# Side-chain swaps in a nanobody designed against a bacterial heptose phosphatase

The target was bacterial D,D-heptose 1,7-bisphosphate phosphatase.

Target sequence: MVVAKKAVFLDRDGVLNVEAGYIHNVEDLQLIPNVAKAVKKINDSGFFCCLVSNQSGPARGYYPDSHVKALHQRLEHLLWQEAQAKLDALYYCPYLSPQAGGVNPEFTYWGTWRKPNTGMLVAAAWEHNLDLKGSFMVGDKATDVDLAHNAGLTGILVTTGYGTKVMGGQYQHKTHPDYIASDLSEAVDWILQC

Starting nanobody, numbered sequentially along the chain: QVQLQESGGGLVQAGGSLRLSCAASGSISKFPNKGWYRQAPGKQRELVAAILGIDIIIYANSVKGRFTISRDNAANTVYLQMNSLKPEDTAVYYCNVHNYIDEYNEENYWGQGTQVTVSS

The two are predicted to dock like this:
Amino acid sequence: MVVAKKAVFLDRDGVLNVEAGYIHNVEDLQLIPNVAKAVKKINDSGFFCCLVSNQSGPARGYYPDSHVKALHQRLEHLLWQEAQAKLDALYYCPYLSPQAGGVNPEFTYWGTWRKPNTGMLVAAAWEHNLDLKGSFMVGDKATDVDLAHNAGLTGILVTTGYGTKVMGGQYQHKTHPDYIASDLSEAVDWILQC
Amino acid sequence: QVQLQESGGGLVQAGGSLRLSCAASGSISKFPNKGWYRQAPGKQRELVAAILGIDIIIYANSVKGRFTISRDNAANTVYLQMNSLKPEDTAVYYCNVHNYIDEYNEENYWGQGTQVTVSS
Repeated sequence: MVVAKKAVFLDRDGVLNVEAGYIHNVEDLQLIPNVAKAVKKINDSGFFCCLVSNQSGPARGYYPDSHVKALHQRLEHLLWQEAQAKLDALYYCPYLSPQAGGVNPEFTYWGTWRKPNTGMLVAAAWEHNLDLKGSFMVGDKATDVDLAHNAGLTGILVTTGYGTKVMGGQYQHKTHPDYIASDLSEAVDWILQC
Repeated sequence: QVQLQESGGGLVQAGGSLRLSCAASGSISKFPNKGWYRQAPGKQRELVAAILGIDIIIYANSVKGRFTISRDNAANTVYLQMNSLKPEDTAVYYCNVHNYIDEYNEENYWGQGTQVTVSS
């Protein structure tokens, strides 16, 4: 058995790409400045680099799950093109409960997959032999900090995307991140100094 | 909490028009995502049209070119103009508004529905 690897888990919107709500056209997905270089630093560090995002568009009927996959292909392409950076794994939740607004029955159900539930992190840890306790979650929402703490990770809030509104109490709920960074680049530099 | 009430449904001949209104009991400007859904007997509820964020508008393929979603933030009302109606448009139509809400902080509201019946 190989010794369990530590990971950096990343939200998509507001951390890697510019927050734009439901991205209906694949070409509208745009990287936040310096994100590709930050991901490359993760790649070079020996941390497992893993995307973990909630993507409710399919459940709400806005577009099919294949559209989320196409967005992720574009995201990976942009990361590679800009810095030869890569994500070691991608997890996303296309599901939504009926109470939360799910209308597509293929993606409408109750489950533990959607953040801040830990299902995606637990699955990633099992599939890739990851040490969650020594791992980090980087997000722009209170949901991401809660996910980190629910799963025993260090939770980092970036102030890109919704992060400034979260810290100001203008979005979601009050949260207590272990570290606050201006963007992913600062978050990664902090992670690498721990 | 916001309450949504649909109106403007009814019986109409094929080729006719209806305008649905969804009146909200409070401000709809704080809900960037607004939509109309429909459910025919024995079928799943499906998206008809949505306003996503500031100005992205999407339509189901079956209604594209015939239906127009709009809103009036001052009147706290969402509209669906339905032209060139077909019998297959017969359904209960529901209004929806929501914010970016995960299951932890749910802000998602539905109306009670209004019946649209299109006769051949």

Every structure and effect on binding described here was computed by a predictive model, and none was measured.

## Leu52 to Phe and Tyr104 to Phe

The first candidate changed Leu52 in CDR2, which rested against the target's Tyr62, and Tyr104 in CDR3, which lay on the target's Pro116 and His173. It was expected to be a weaker binder than the starting design, which remained the running best. The complex could not be modelled reliably, so the cost could not be assigned to either the added bulk at 52 or the missing hydroxyl at 104.

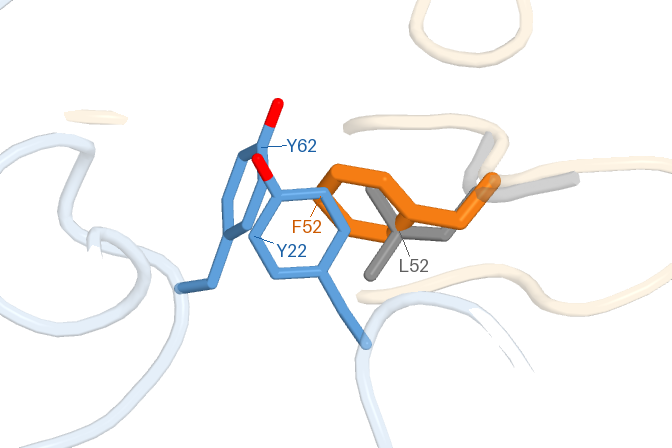
Leu52 to Phe, overlaid on the earlier pose near target Tyr22 and Tyr62, with the old side chain gray, the new one orange and target residues blue. In every panel, a dashed line is a polar contact in that particular model; the discussion ignores those that don't recur across predictions.

## Asp102 to Lys

Asp102 in CDR3 touched the target's Thr143 and hydrogen-bonded to its Gln172. Reversing the charge was predicted to be harmful, and the swap was dropped. No dependable pose emerged, but a lysine would plausibly be repelled by the target's nearby Arg114 and Lys141.

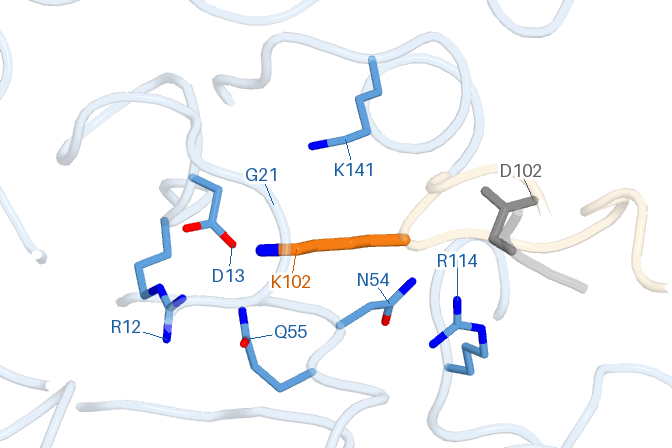
Asp102 to Lys, overlaid on the earlier pose among target residues including Asp13, Arg114 and Lys141.

## Ile58 to Trp

In CDR2, Ile58 packed against the target's His24 and Tyr62. With tryptophan there, the nanobody was expected to bind more weakly, and isoleucine stayed. The binding mode became uncertain, perhaps because the indole was too large for the space beside the two target rings.

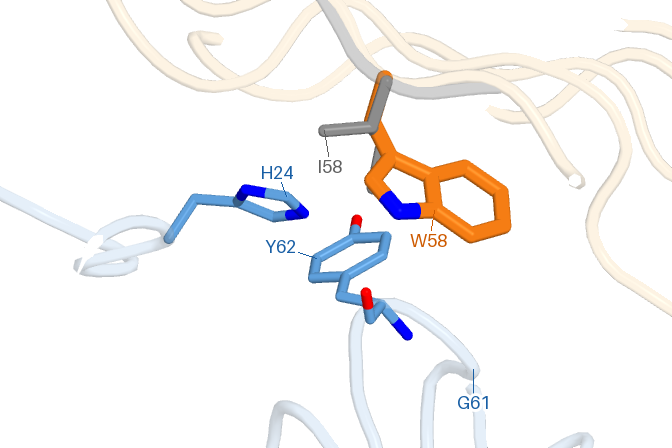
Ile58 to Trp, overlaid on the earlier pose beside target His24, Gly61 and Tyr62.

## Glu103 to Asp

Glu103 in CDR3 lay against the target's Arg114 without forming a salt bridge. Shortening it by one methylene was predicted to be helpful, and this candidate became the running best.

Asp103 did form that salt bridge, probably because the shorter side chain placed its carboxylate better. The loop also gained hydrogen bonds, from Tyr100 to target Arg114 and from Asp102 to the backbone of target Ala142, while Ile101 met target Tyr162. Some packing was lost, against the target's Tyr22, Gly61 and Val103.

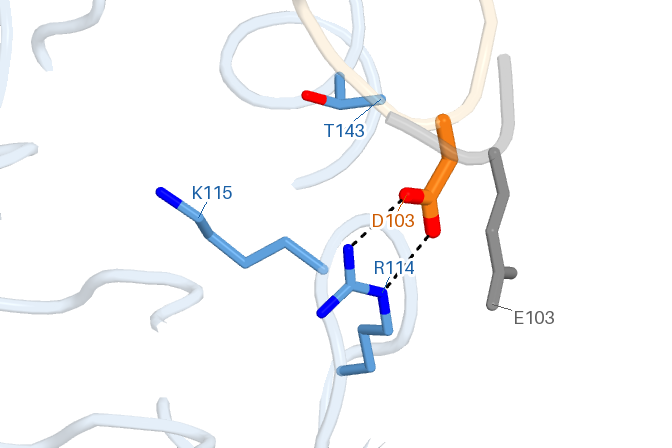
Glu103 to Asp near target Arg114, Lys115 and Thr143, with the old binder overlaid on the new pose.

## Asn108 to Gln

Asn108, late in CDR3, had begun with a hydrogen bond to the backbone of the target's Ala100. The glutamine candidate was expected to be a much weaker binder and was discarded. Its placement on the target was unreliable, leaving only the inference that the longer amide fitted poorly so close to the target's main chain.

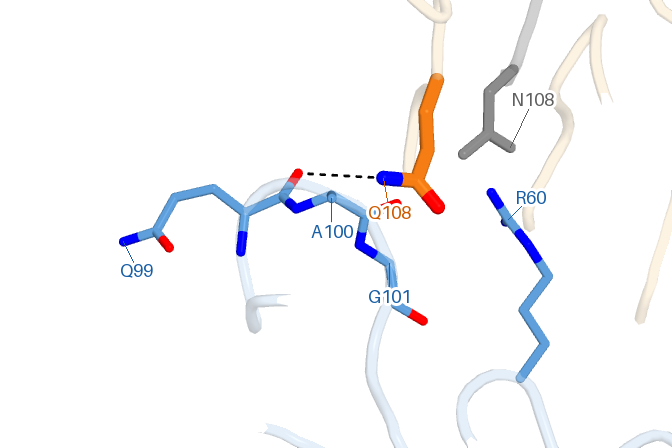
Asn108 to Gln near target Arg60, Gln99, Ala100 and Gly101.

## Pro32 to Tyr and Asn105 to Tyr

Pro32 in CDR1 had no consistent contact with the target, whereas Asn105 in CDR3 leaned on the target's Tyr171. Together, the swaps were predicted to be very harmful, and neither was kept. No trustworthy pose was obtained. Losing the proline may have loosened CDR1, or a new ring may have crowded the interface, but the effects could not be separated.

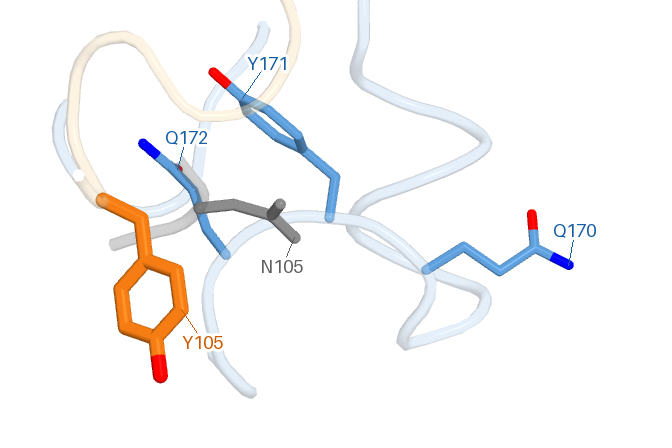
Asn105 to Tyr near target Gln170, Tyr171 and Gln172.

## Ile101 to Glu

Ile101 in CDR3 packed against the target's Tyr162. Introducing an acid was predicted to be harmless but no improvement, so the running best was unchanged.

Glu101 formed a salt bridge with target Arg114 and hydrogen-bonded to the side chain and backbone of target Ser56. However, the binder's Tyr100 lost its bond to that arginine, and Asp102 lost its contacts with target Lys141 and Ala142. The loop seemed to have traded one set of polar contacts for another of similar value.

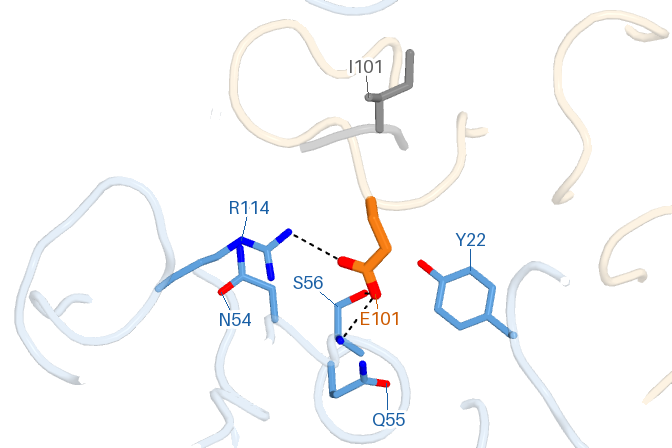
Ile101 to Glu near target residues including Ser56 and Arg114, with the old binder overlaid on the new pose.

## Ile56 to Ser and Glu106 to Ala

Ile56 in CDR2 rested on the target's His24, and Glu106 in CDR3 formed a salt bridge with the target's Arg60. The candidate carrying both swaps was expected to be a stronger binder and took over as the running best.

The binder's Ser56 hydrogen-bonded to His24, while Ala106 had no stable contact. The whole pose shifted, bringing Leu52 against target Tyr22 and Tyr100 against target Gly21 and Tyr162. The hydrogen bonds to target Arg114 and Ala142 disappeared, as did the packing of Ile101 on Tyr162. Smaller side chains may have let the nanobody settle differently, though neither swap could be credited alone.

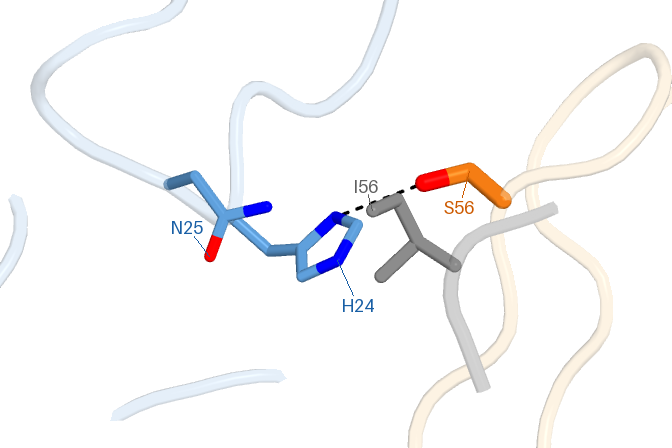
Ile56 to Ser beside target His24 and Asn25.

## Ile101 to Glu in the shifted pose

Ile101 now lay against the target's Tyr171, and glutamate was tried again. This time the swap was predicted to be helpful, and it was carried forward.

Glu101 only grazed target Lys141 and Tyr171, and the binder's His98 gained packing against target Tyr62. These contacts hardly explained the gain, although longer-range attraction to the lysine may have contributed. The value of this swap apparently depended on the surrounding sequence and pose.

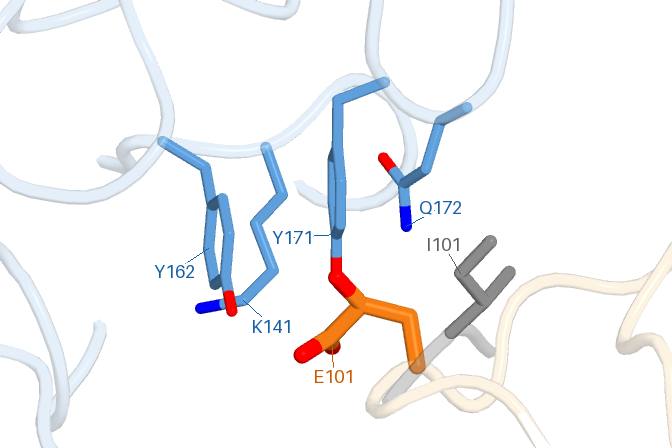
Ile101 to Glu near target Lys141, Tyr162, Tyr171 and Gln172.

## Ile58 to Val

Ile58 still spanned the target's His24 and Tyr62. Trimming it to valine gave a candidate expected to be a weaker binder, which was set aside. Val58 kept the histidine contact but no longer reached the tyrosine, and the binder's Asp103 left target Gln172. Isoleucine's extra carbon seemed necessary to touch both rings.

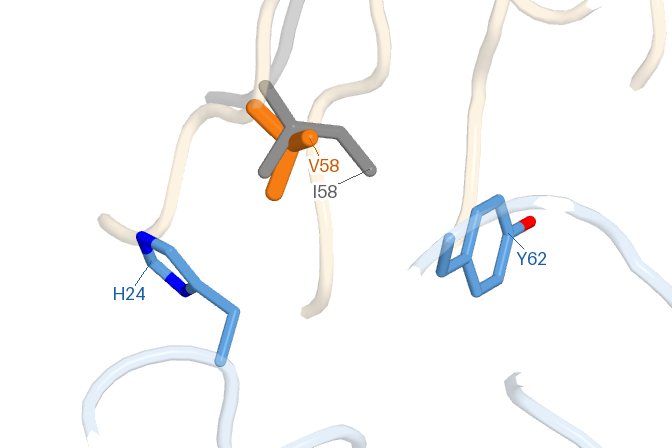
Ile58 to Val beside target His24 and Tyr62.

## Ser56 to Ala

The binder's Ser56 was hydrogen-bonded to the target's His24. Removing its hydroxyl was predicted to be harmless, with no gain, and serine was retained. Ala56 merely brushed the histidine. The hydrogen bond therefore appeared to be worth little, and was unlikely to explain the earlier benefit of the paired swaps at 56 and 106.

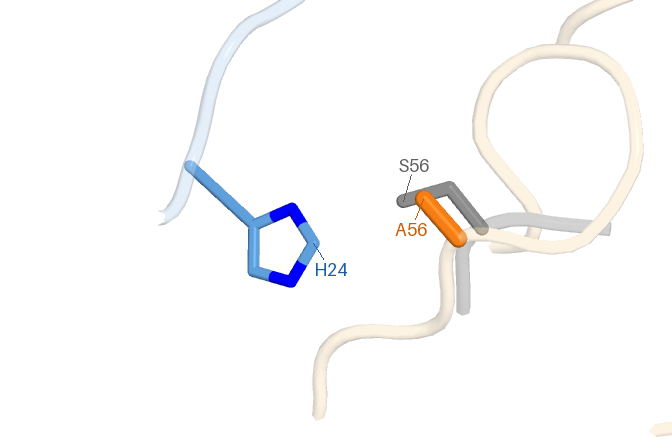
Ser56 to Ala beside target His24.

## His98 to Asp

His98, early in CDR3, packed against the target's Tyr22, Arg60 and Tyr62 and hydrogen-bonded to the latter two. A far weaker binder was expected with aspartate, so the running best stood.

Asp98 formed a salt bridge with Arg60, and Asp103 regained one with target Arg114. Yet the histidine's packing and hydrogen bonds were gone, and the binder's Ala50 lost touch with Tyr62. Charge pairing probably could not replace a ring that both filled this site and bonded to its walls.

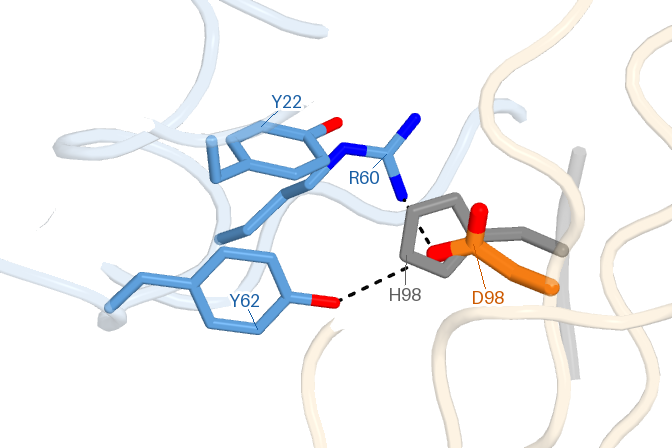
His98 to Asp among target Tyr22, Arg60 and Tyr62.

## Tyr100 to Asp

Tyr100 in CDR3 lay against the target's Gly21 and Tyr162. Exchanging the ring for a small acid was predicted to be helpful, giving a new running best.

Asp100 hydrogen-bonded to Tyr162 and, through its backbone, to target Tyr171. Its neighbour Glu101 now packed against target Gln172 and bonded to that residue's backbone, and Asp103 paired with target Arg114. These gains apparently outweighed lost packing, including that of the binder's Asn33 on target Tyr22 and of Tyr104 on target Pro116. The smaller residue may have let the acidic loop seat more closely on this polar surface.

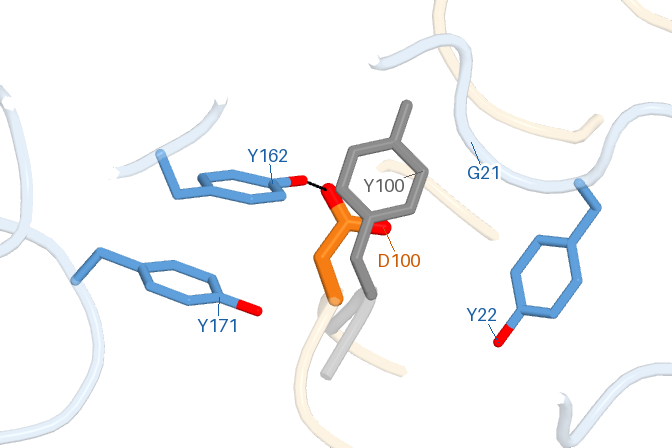
Tyr100 to Asp near target Gly21, Tyr22, Tyr162 and Tyr171.

## Ile57 to His

Ile57 in CDR2 made only glancing contact with the target's His24. Histidine was predicted to make essentially no difference and was not adopted. It engaged His24 just as faintly, consistent with a position at the edge of the interface.

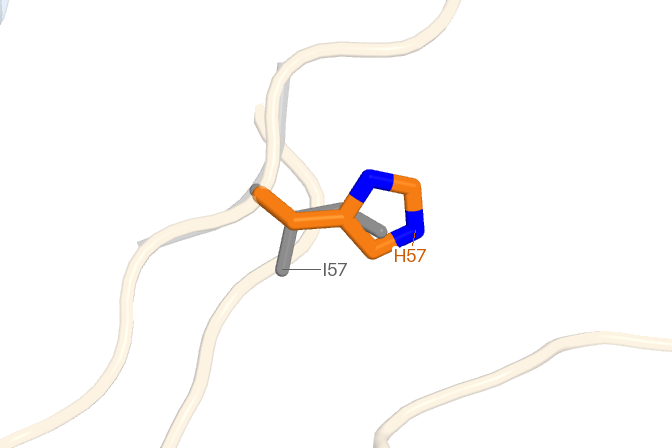
Ile57 to His, with no target residue near enough to be drawn.

## Ile58 to Tyr

Ile58, still against the target's His24 and Tyr62, was next replaced with tyrosine. The prediction was that this would be very harmful, and isoleucine was kept.

Tyr58 touched only His24. The binder's Ala50 also came away from Tyr62, and its Ser56 lost the bond to His24, suggesting that the ring pushed CDR2 out of place. Along with the tryptophan and valine results, this pointed to a site with a narrow size preference.

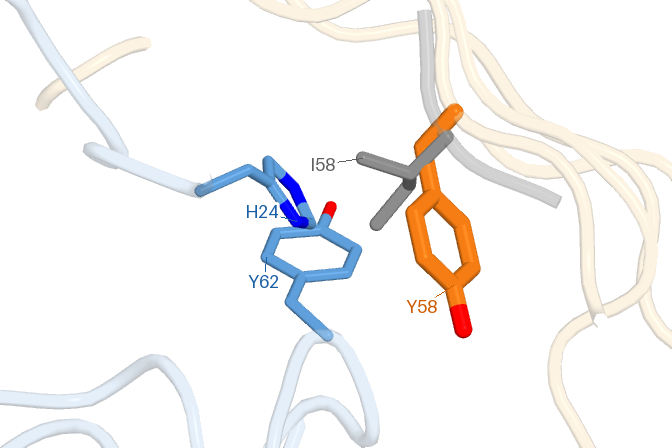
Ile58 to Tyr beside target His24 and Tyr62.

## Asp102 to Thr

By this stage, Asp102 formed salt bridges with the target's Arg60 and Arg114, hydrogen-bonded to the target's Ser56 and packed against its Leu96. The threonine candidate was expected to be a weaker binder and was not pursued.

Thr102 was left with a hydrogen bond to target Gln172, and the binder's Asn33 returned to target Tyr22. Neither seemed to compensate for the salt bridges. As with lysine, the likely cause was the loss of negative charge among basic target residues.

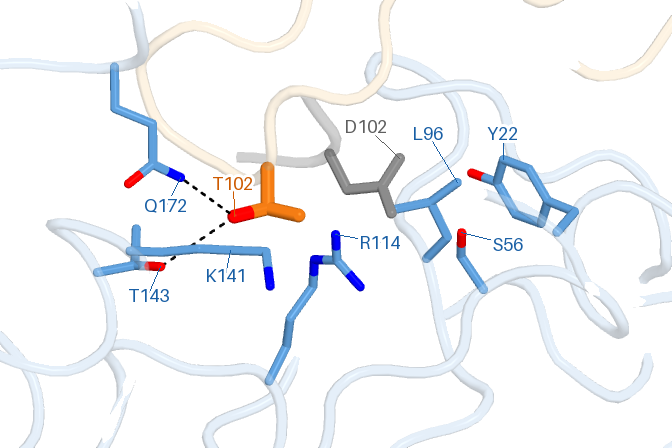
Asp102 to Thr among target residues including Ser56, Leu96, Arg114 and Gln172.

## Ala50 to Glu and Asp103 to Tyr

Ala50 in CDR2 sat against the target's Tyr62, and Asp103 held its salt bridge with the target's Arg114. Changing both was predicted to be very harmful, so neither swap was carried forward.

Glu50 packed against and hydrogen-bonded to Tyr62, while Tyr103 gave up the salt bridge and lay on the target's Trp110. The binder's Tyr37, Leu47 and Ser56 lost contacts with target Arg60, Gly61 and His24, respectively. Crowding at 50, the missing charge at 103, or both could have been responsible.

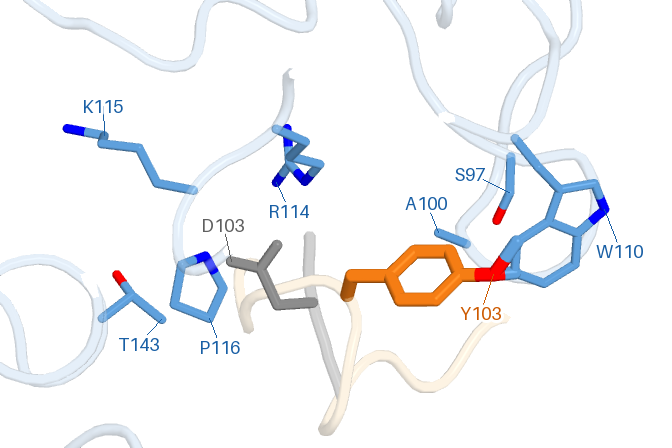
Asp103 to Tyr among target residues including Trp110, Arg114 and Lys115.

## The resulting design

The best design overall combined Ile56 to Ser, Tyr100 to Asp, Ile101 to Glu, Glu103 to Asp and Glu106 to Ala. It was expected to be a much stronger binder than the starting nanobody, and its interface was modelled with confidence.

Final sequence: QVQLQESGGGLVQAGGSLRLSCAASGSISKFPNKGWYRQAPGKQRELVAAILGIDSIIYANSVKGRFTISRDNAANTVYLQMNSLKPEDTAVYYCNVHNDEDDYNAENYWGQGTQVTVSS

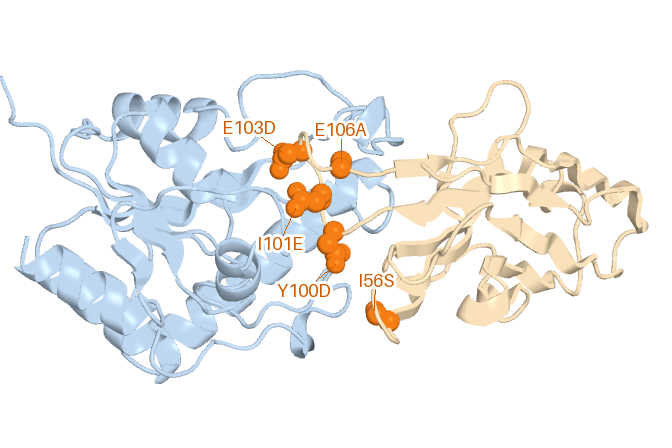
The final complex, with the target pale blue, the binder pale orange and side chains that differ from the start shown as orange spheres.

## What the target wants from a binder

The predictions favored an acidic CDR3 stretch from 100 to 103. Asp102 paired with target Arg60 and Arg114, and Asp103 with Arg114, while Asp100 and Glu101 engaged the target's Tyr162, Tyr171 and Gln172. The short acid was preferred to glutamate at 103, and glutamate at 101 helped only in the later context.

Around the target's Tyr22, His24 and Tyr62, shape appeared to matter more than charge. The predictions favored histidine at binder position 98 and a medium-sized aliphatic residue, isoleucine, at 58. The binder's Ala50 and Leu52 completed this patch, although neither was varied alone. Framework residues Tyr37, Gln44, Leu47 and Trp110 added contacts but were never changed. Position 56 accepted serine or alanine, and 57 tolerated histidine.

The models argued against aromatic rings or valine at 58, lysine or threonine at 102, aspartate at 98 and a longer amide than asparagine at 108. They favored adding acids to the middle of CDR3 while leaving the close packing around the target's Tyr62 intact.